The starting design is a 73-residue helical minibinder modelled against nitrous-oxide reductase from Betaproteobacteria.

Target sequence: MTTGATAAWTRRRWLKAALAAAAPAALGLGTYHAAAAPRQVVIKMTVKRFEFSKKVIVVKKGVPVVIEITSLDVPHGFAVPDFHARAEIVMPGKVAQVRFTPDKIGEFQYLCDIFCGEGHEKLEGRLIVRV

Starting design: GIDNVQDLSDEEMRSYGFLILDEAEEIFRNAEEWYENLPEMPEGLDRDTVLEGFREMRRELREHMRERRRRQQ

This is the structural model for those sequences.
Amino acid sequence: MTTGATAAWTRRRWLKAALAAAAPAALGLGTYHAAAAPRQVVIKMTVKRFEFSKKVIVVKKGVPVVIEITSLDVPHGFAVPDFHARAEIVMPGKVAQVRFTPDKIGEFQYLCDIFCGEGHEKLEGRLIVRV
Amino acid sequence: GIDNVQDLSDEEMRSYGFLILDEAEEIFRNAEEWYENLPEMPEGLDRDTVLEGFREMRRELREHMRERRRRQQ
């Protein structure tokens, strides 16, 4: 039981499993054979020179991730090299998607992989993959 | 991380998601043409402002790549 550390960004704890099970009280089961891991996590963000709107993303190993990202100014890239994931170019006013399922625990980087001006090298974020 | 980007081959740069110089220039040129030719801009965007941004970014890209090549030599 290690999760007390997940302060603010968290916690979909099992509220939904516990809360959603209220209806089947008809069955009298307290079972949580929930196959109901989330089918995917959708993370929405924006990018501009020179900042992602989210600088840290925390996800779980084995849970598919969809990043939905749009640009507020000029074209940008978005890539997660350690999981070989790369969006189509993130155009001003359009939403690009990138999908990956993290298969290893650790701290990794996401970054803009298209030059977007002086300061481009600071346009990165941290992807944390936990159990 | 990527500590020594200037030492990467084109293949390694693609593997890490970086674009080589010629690919970035062409992508930005094609994108600028696309916005220039849109019948309507996406909501909230001004055509002249976006095109000016592309031109500024492409100018900075050329200078940036000259500086990178100089450091690698």
């Amino acid at each position: 039981m290690t999760t007390g550390a997940t302060a603010a960004w968290t916690r979909r704890r099992w509220l939904k499993a516990a809360l959603a099970a209220a209806a089947p009280a008809a069955l009298g089961l307290g079972t949580y054979h929930a196959a109901a891991a989330p089918r995917q996590v959708v993370i929405k963000m924006t990018v501009k020179r020179f900042e992602f709107s989210k600088k840290v993303i925390v996800v779980k190993k084995g849970v598919p991730v969809v990043i939905e990202i749009t640009s507020l100014d000029v074209p940008h890239g978005f890539a997660v090299p350690d999981f070989h994931a790369r969006a189509e170019i993130v155009m001003p006013g359009k939403v690009a998607q990138v999908r990956f399922t993290p298969d290893k625990i650790g701290e990794f980087q996401y970054l803009c992989d298209i030059f977007c001006g002086e300061g481009h090298e600071k346009l990165e974020g941290r992807l944390i993959v936990r159990v | 991380g990527i500590d020594n980007v200037q030492d990467l081959s084109d293949e390694e740069m693609r593997s890490y998601g970086f674009l080589i110089l010629d690919e970035a220039e062409e992508i930005f040129r094609n994108a600028e043409e696309w916005y220039e030719n849109l019948p309507e801009m996406p909501e909230g965007l001004d055509r002249d402002t976006v095109l000016e941004g592309f031109r500024e970014m492409r100018r900075e890209l050329r200078e940036h790549m000259r500086e990178r090549r100089r450091r690698q030599q």

The binder lays its second and third helices across a largely hydrophobic set of target loops. From helix 2, Ile27 meets target Ile89, Phe28 covers target Ile114 and Phe115, and Ala31, Trp34 and Tyr35 gather around target Met91. From helix 3, Phe54 and Met57 rest on target Pro75, Leu61 and His64 meet target Phe115, and Glu60 forms a salt bridge with target Arg49. In the loop before helix 2, Phe18 and Leu19 reach target Leu111 and Ile114, respectively.

All structures and outcomes here are computed predictions, with no experiment to confirm them. Each round edits the working design, the best variant so far, and is compared with it.

## Round 1: Arg29Glu

Arg29Glu, in helix 2, is neutral in the calculation and is not kept. The pose shifts, but neither side chain holds a steady contact with the target, which probably explains why the charge reversal is tolerated.

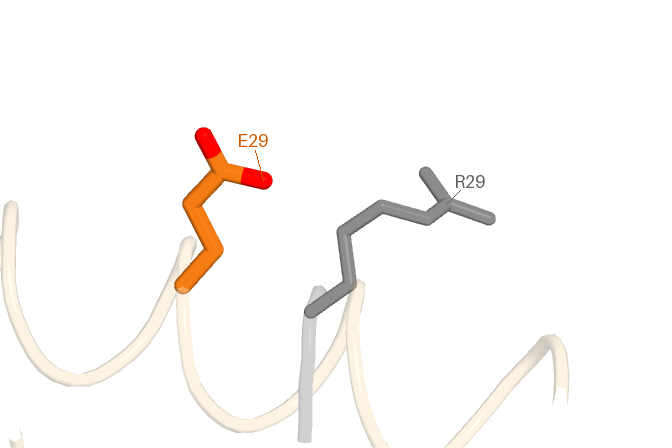
Arg29Glu, with the old side chain gray and the new one orange; target residues, blue in these close-ups, are too distant to appear here. Throughout, dashed lines are the polar contacts of just the one model drawn; some don't hold up in repeat predictions, and the text doesn't count them.

## Round 2: Ala24Asn, Trp34Tyr, Phe54Ile

The calculation strongly favors Ala24Asn, Trp34Tyr and Phe54Ile together, and all three enter the working design. In helix 2, Ala24 has no steady partner, whereas Asn24 lies against target Ile114 and Phe115 and hydrogen-bonds to the latter's backbone. Tyr34 only grazes target Met91, where tryptophan rested, and Ile54 preserves the helix 3 contact with target Pro75. Elsewhere, the Gly17 backbone bonds to target Arg86, and Phe28 replaces Met57 against target Pro75. An amide suits a backbone group exposed among hydrophobic side chains, so Asn24 plausibly contributes, but the edits are not separated.

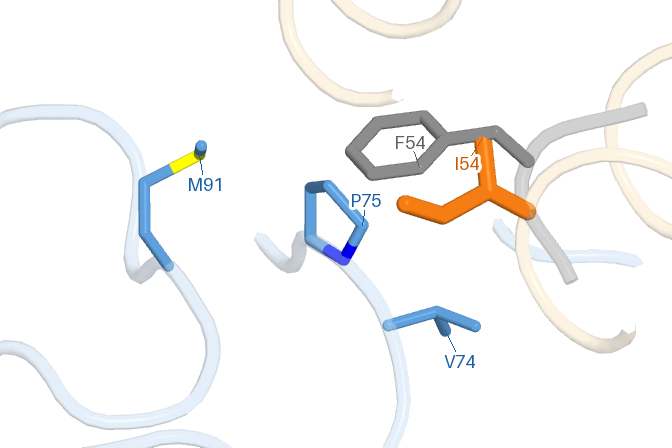
Phe54Ile beside target Val74, Pro75 and Met91.

## Round 3: Glu56Tyr

Glu56Tyr, in helix 3, is disfavored by the calculation and dropped. Both side chains merely brush target Arg49. The pose shifts, however: Phe18 leaves target Leu111 and Asp113 for Phe115, and Gly17 loses its bond to target Arg86. The cost may lie in this rearrangement, since the local contacts do not explain it.

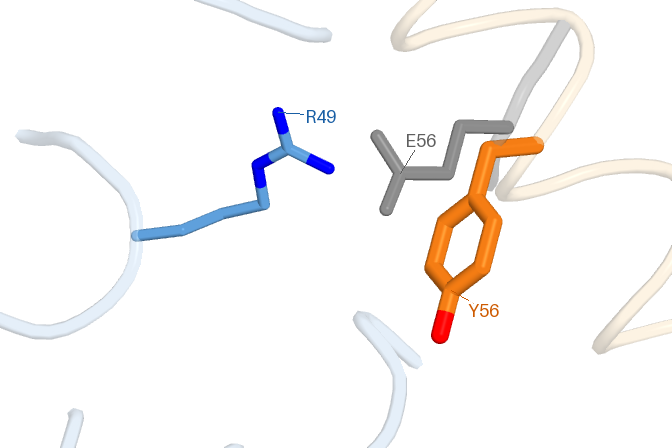
Glu56Tyr beside target Arg49.

## Round 4: Asp3Glu, Phe18Gln, Ala31Ile

The combination of Asp3Glu, Phe18Gln and Ala31Ile is disfavored, so the working design stands. The Phe18 ring lies on target Leu111 and Asp113, while Gln18 finds no steady partner, and Leu19 and Asn24 both release target Ile114. Glu3 gives up a faint contact with target Glu121, and Ile31 reaches target Pro75 as well as Met91. Replacing a ring on a nonpolar surface with a flexible polar chain is a likely cause, though it is not isolated.

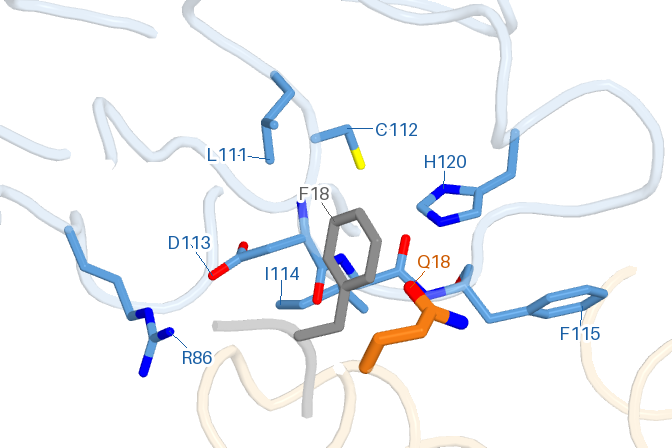
Phe18Gln with nearby target residues, including Leu111, Asp113 and Ile114.

## Round 5: Gly1Pro

Gly1Pro makes no appreciable difference to the calculation and is not retained. The N-terminal glycine only skims target Gln109, and proline has no steady contact, so little appears to be at stake.

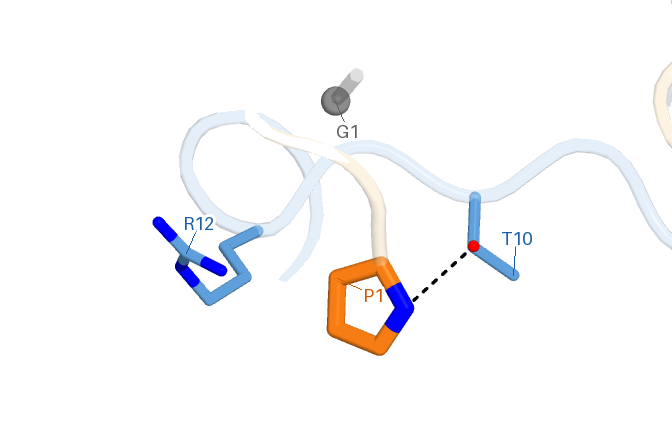
Gly1Pro with target Thr10 and Arg12, the old binder overlaid on the new pose.

## Round 6: Gly1Tyr, Tyr16Phe, Gly17Tyr

The calculation disfavors Gly1Tyr, Tyr16Phe and Gly17Tyr as a set, and none is kept. No new ring engages the target steadily. The backbone bond from position 17 to target Arg86 disappears, and in the shifted pose Phe18 and Leu19 come away from target Leu111, Asp113 and Ile114. Glycine may allow a loop shape that tyrosine resists, although the other edits could share the blame.

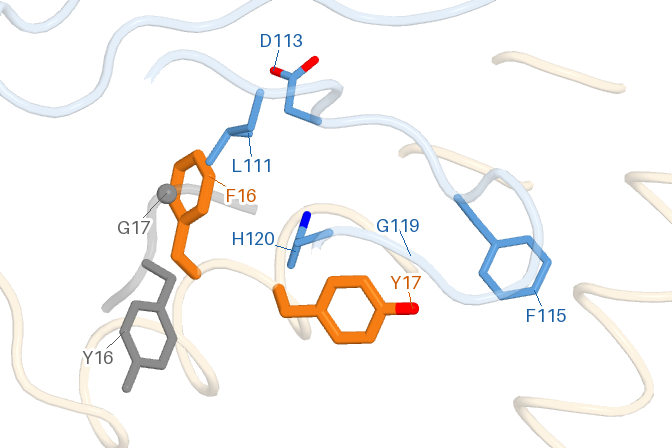
Gly17Tyr and Tyr16Phe near target Leu111, Asp113, Phe115 and His120, the old binder overlaid on the new pose.

## Round 7: Ala31Val, Leu45Lys, Leu61Ala

Ala31Val, Leu45Lys and Leu61Ala together are strongly disfavored and discarded. The original residues, in helix 2, the following loop and helix 3, contact target Met91, Pro92 and Phe115, respectively. The variant cannot be placed reliably, so its contacts are unknown. Added branching near target Met91, a charge beside target Pro92 and reduced cover for target Phe115 could each contribute.

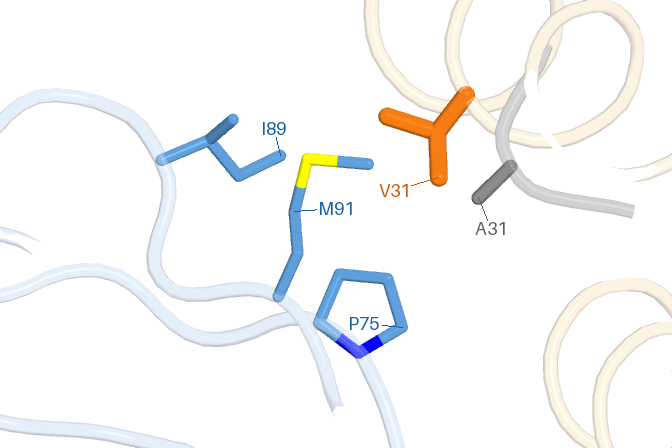
Ala31Val with target Pro75, Ile89 and Met91.

## Round 8: Tyr35Trp

The calculation strongly disfavors Tyr35Trp in helix 2, and tyrosine stays. Tyr35 sits against target Met91 and Pro92 and hydrogen-bonds to the proline's backbone, whereas the tryptophan variant yields no dependable binding mode. The indole is bulkier and lacks the hydroxyl, which suggests that this site depends on tyrosine's shape or bonding geometry.

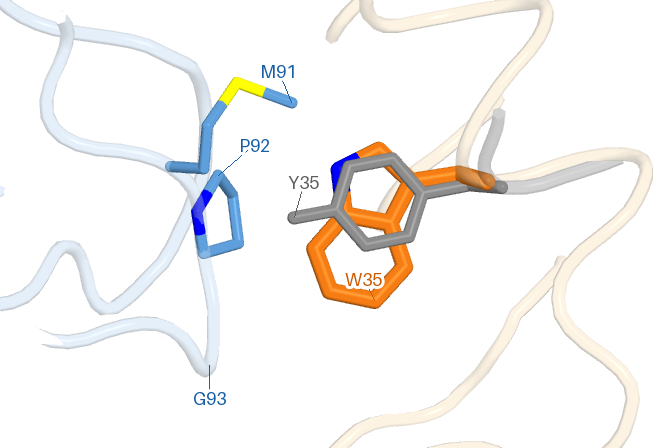
Tyr35Trp with target Met91, Pro92 and Gly93, the variant overlaid on the earlier pose.

## Round 9: Asn24Tyr

Asn24Tyr is strongly disfavored by the calculation and set aside. Tyrosine still touches target Ile114 but loses both the contact and the backbone hydrogen bond with target Phe115. The binder also shifts, pulling Phe18 and Leu19 off their partners. A short amide seems to fit against this target loop in a way that a long ring cannot.

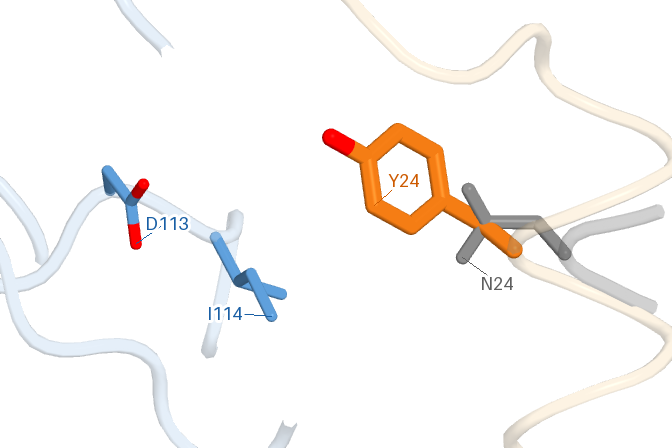
Asn24Tyr with target Asp113 and Ile114, the old binder overlaid on the new pose.

## Round 10: Gly1Ser

With Gly1Ser the calculation is essentially unchanged, and glycine remains. Like proline, serine forfeits only a glancing contact with target Gln109, consistent with a terminal residue that contributes little.

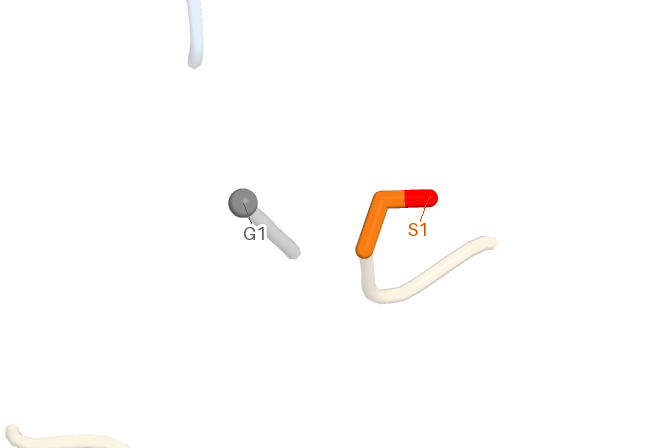
Gly1Ser, the old binder overlaid on the new pose, with no target residue near enough to draw.

## Round 11: Ile27Phe

Ile27Phe, in helix 2, is favored by the calculation and joins the working design. Isoleucine meets only target Ile89, while phenylalanine spans target Pro75, Ile89 and Met91, probably covering this nonpolar patch more fully. The N-terminal loop also engages: Ile2 forms a backbone hydrogen bond to target Gln109 and leans on target Leu111, and Val5 meets target Asp113. In exchange, Leu19 releases target Ile114, and Ala31 leaves target Met91.

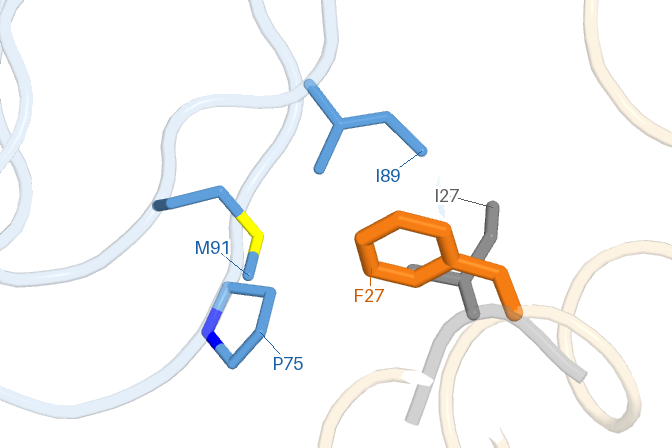
Ile27Phe with target Pro75, Ile89 and Met91.

## Round 12: Leu19Pro

The calculation favors Leu19Pro, which is carried forward. By now Leu19 only grazes target Arg86 and Ile89, whereas proline settles against target Arg86 and Ile114. Phe18 gains target Pro81, and Ala31 and Tyr34 close on target Met91, although some contacts lapse, including the Gly17 bond to target Arg86. Proline restricts the backbone and may hold this loop in a shape that suits the surface.

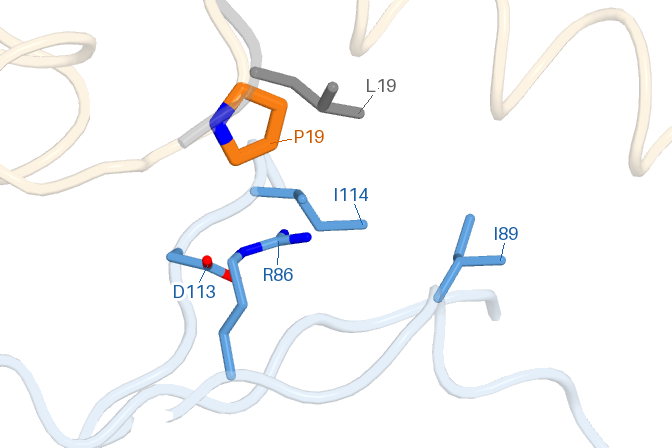
Leu19Pro with target Arg86, Ile89, Asp113 and Ile114.

## Round 13: Asp3Phe

Asp3Phe, in the N-terminal loop, is neither favored nor disfavored and is not adopted. Aspartate lies just within reach of target Glu121, and phenylalanine finds no lasting partner. Removing so marginal an approach between like charges apparently gains little.

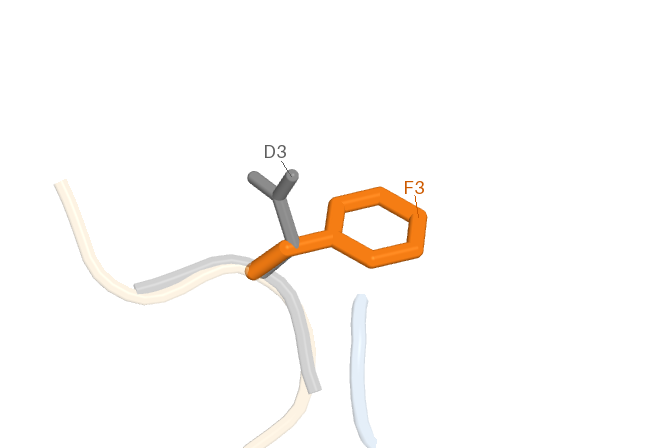
Asp3Phe, with no target residue near enough to draw.

## Round 14: Val5Asn

Val5Asn is disfavored by the calculation, so valine stays. Val5 rests on target Leu111, while the polar asparagine leaves it and only skims target Glu121. Gln6 loses its hydrogen bond to the backbone of target Cys116, Phe18 parts from target Ala79, and Pro19 from target Ile114. New bonds from Asn4 and Glu60 to the target backbone do not appear to compensate.

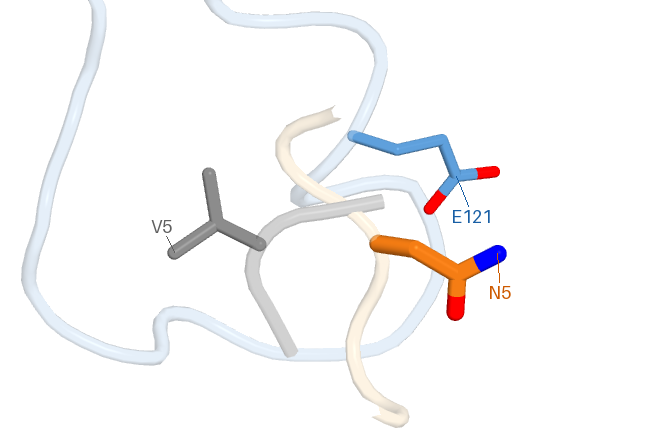
Val5Asn with target Glu121, the old binder overlaid on the new pose.

## Round 15: Asn4Glu, Val5Arg, Gly53Asn

Taken together, Asn4Glu, Val5Arg and Gly53Asn are disfavored and are not kept. Arg5 preserves the contact with target Leu111 and bonds to the backbone of target His120, Glu121 and Leu123, while Asn53 in helix 3 settles on target Val74. However, Gln6 loses target Phe115 and its bonds to the backbone of target Cys116 and Gly117, and Glu4 and Asp7 bring negative charge near target Glu121. Both variants at position 5 disturb Gln6, a possible shared cause, though this round isolates no edit.

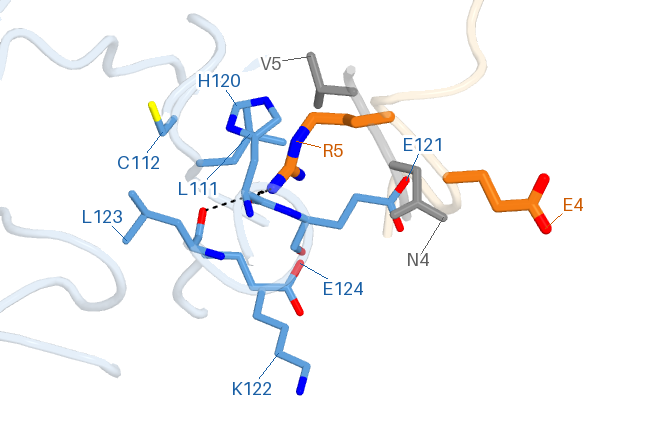
Val5Arg and Asn4Glu with nearby target residues, including Leu111, His120, Glu121 and Leu123.

## Round 16: Glu56Tyr

On the current working design, Glu56Tyr is neutral in the calculation and is not adopted. Either side chain again makes only slight contact with target Arg49, and Phe28 loses target Phe115. The pose shift of round 3 does not recur, suggesting that the effect of this edit depends on the surrounding design.

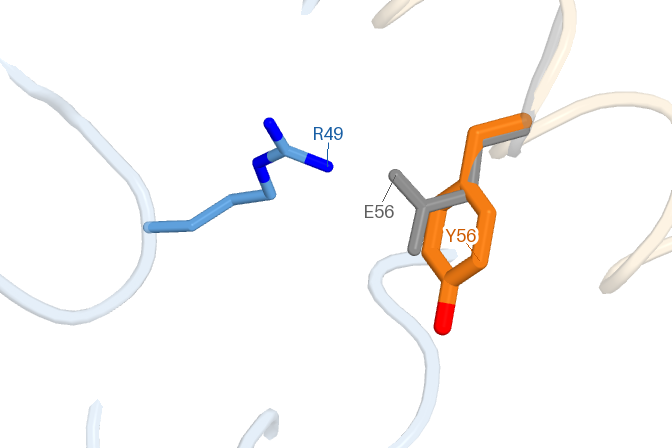
Glu56Tyr with target Arg49.

## The final design and the target's preferences

The best design is that of round 12, carrying Leu19Pro, Ala24Asn, Ile27Phe, Trp34Tyr and Phe54Ile. The calculation strongly favors it over the start, and its interface is predicted with confidence.

Final design: GIDNVQDLSDEEMRSYGFPILDENEEFFRNAEEYYENLPEMPEGLDRDTVLEGIREMRRELREHMRERRRRQQ

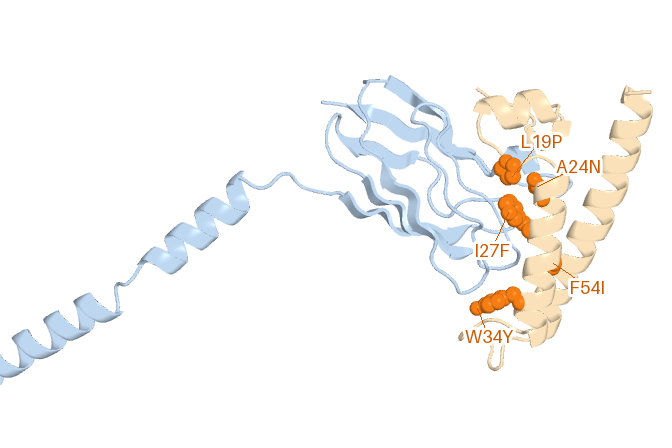
The final complex, with the target pale blue, the binder pale orange and side chains that differ from the start as orange spheres.

The predictions favor broad nonpolar cover of the target's loops. In the final model, Phe27 lies on target Ile89 and Ile114, Phe28 and Ile54 on target Pro75, Leu45 on target Pro92, and Leu61 on target Phe115. The binder's loops extend this surface with an aromatic ring at position 18, proline at 19, and aliphatic Ile2 and Val5 against target Leu111.

They also favor polar groups that reach the target backbone: Asn24 at target Phe115, Tyr35 at target Pro92, and Gln6 at target Cys116 and Gly117. Glu60 keeps its salt bridge with target Arg49, though no edit tests it.

The calculation argues most clearly against tyrosine at binder position 24 and tryptophan at 35, and also against asparagine at 5. Combined edits suggest, less firmly, avoiding bulk at 17, polar replacements at 18 and 45, and truncation at 61. Binder positions 1, 3 and 29 make little or no contact and are indifferent to the single edits tried.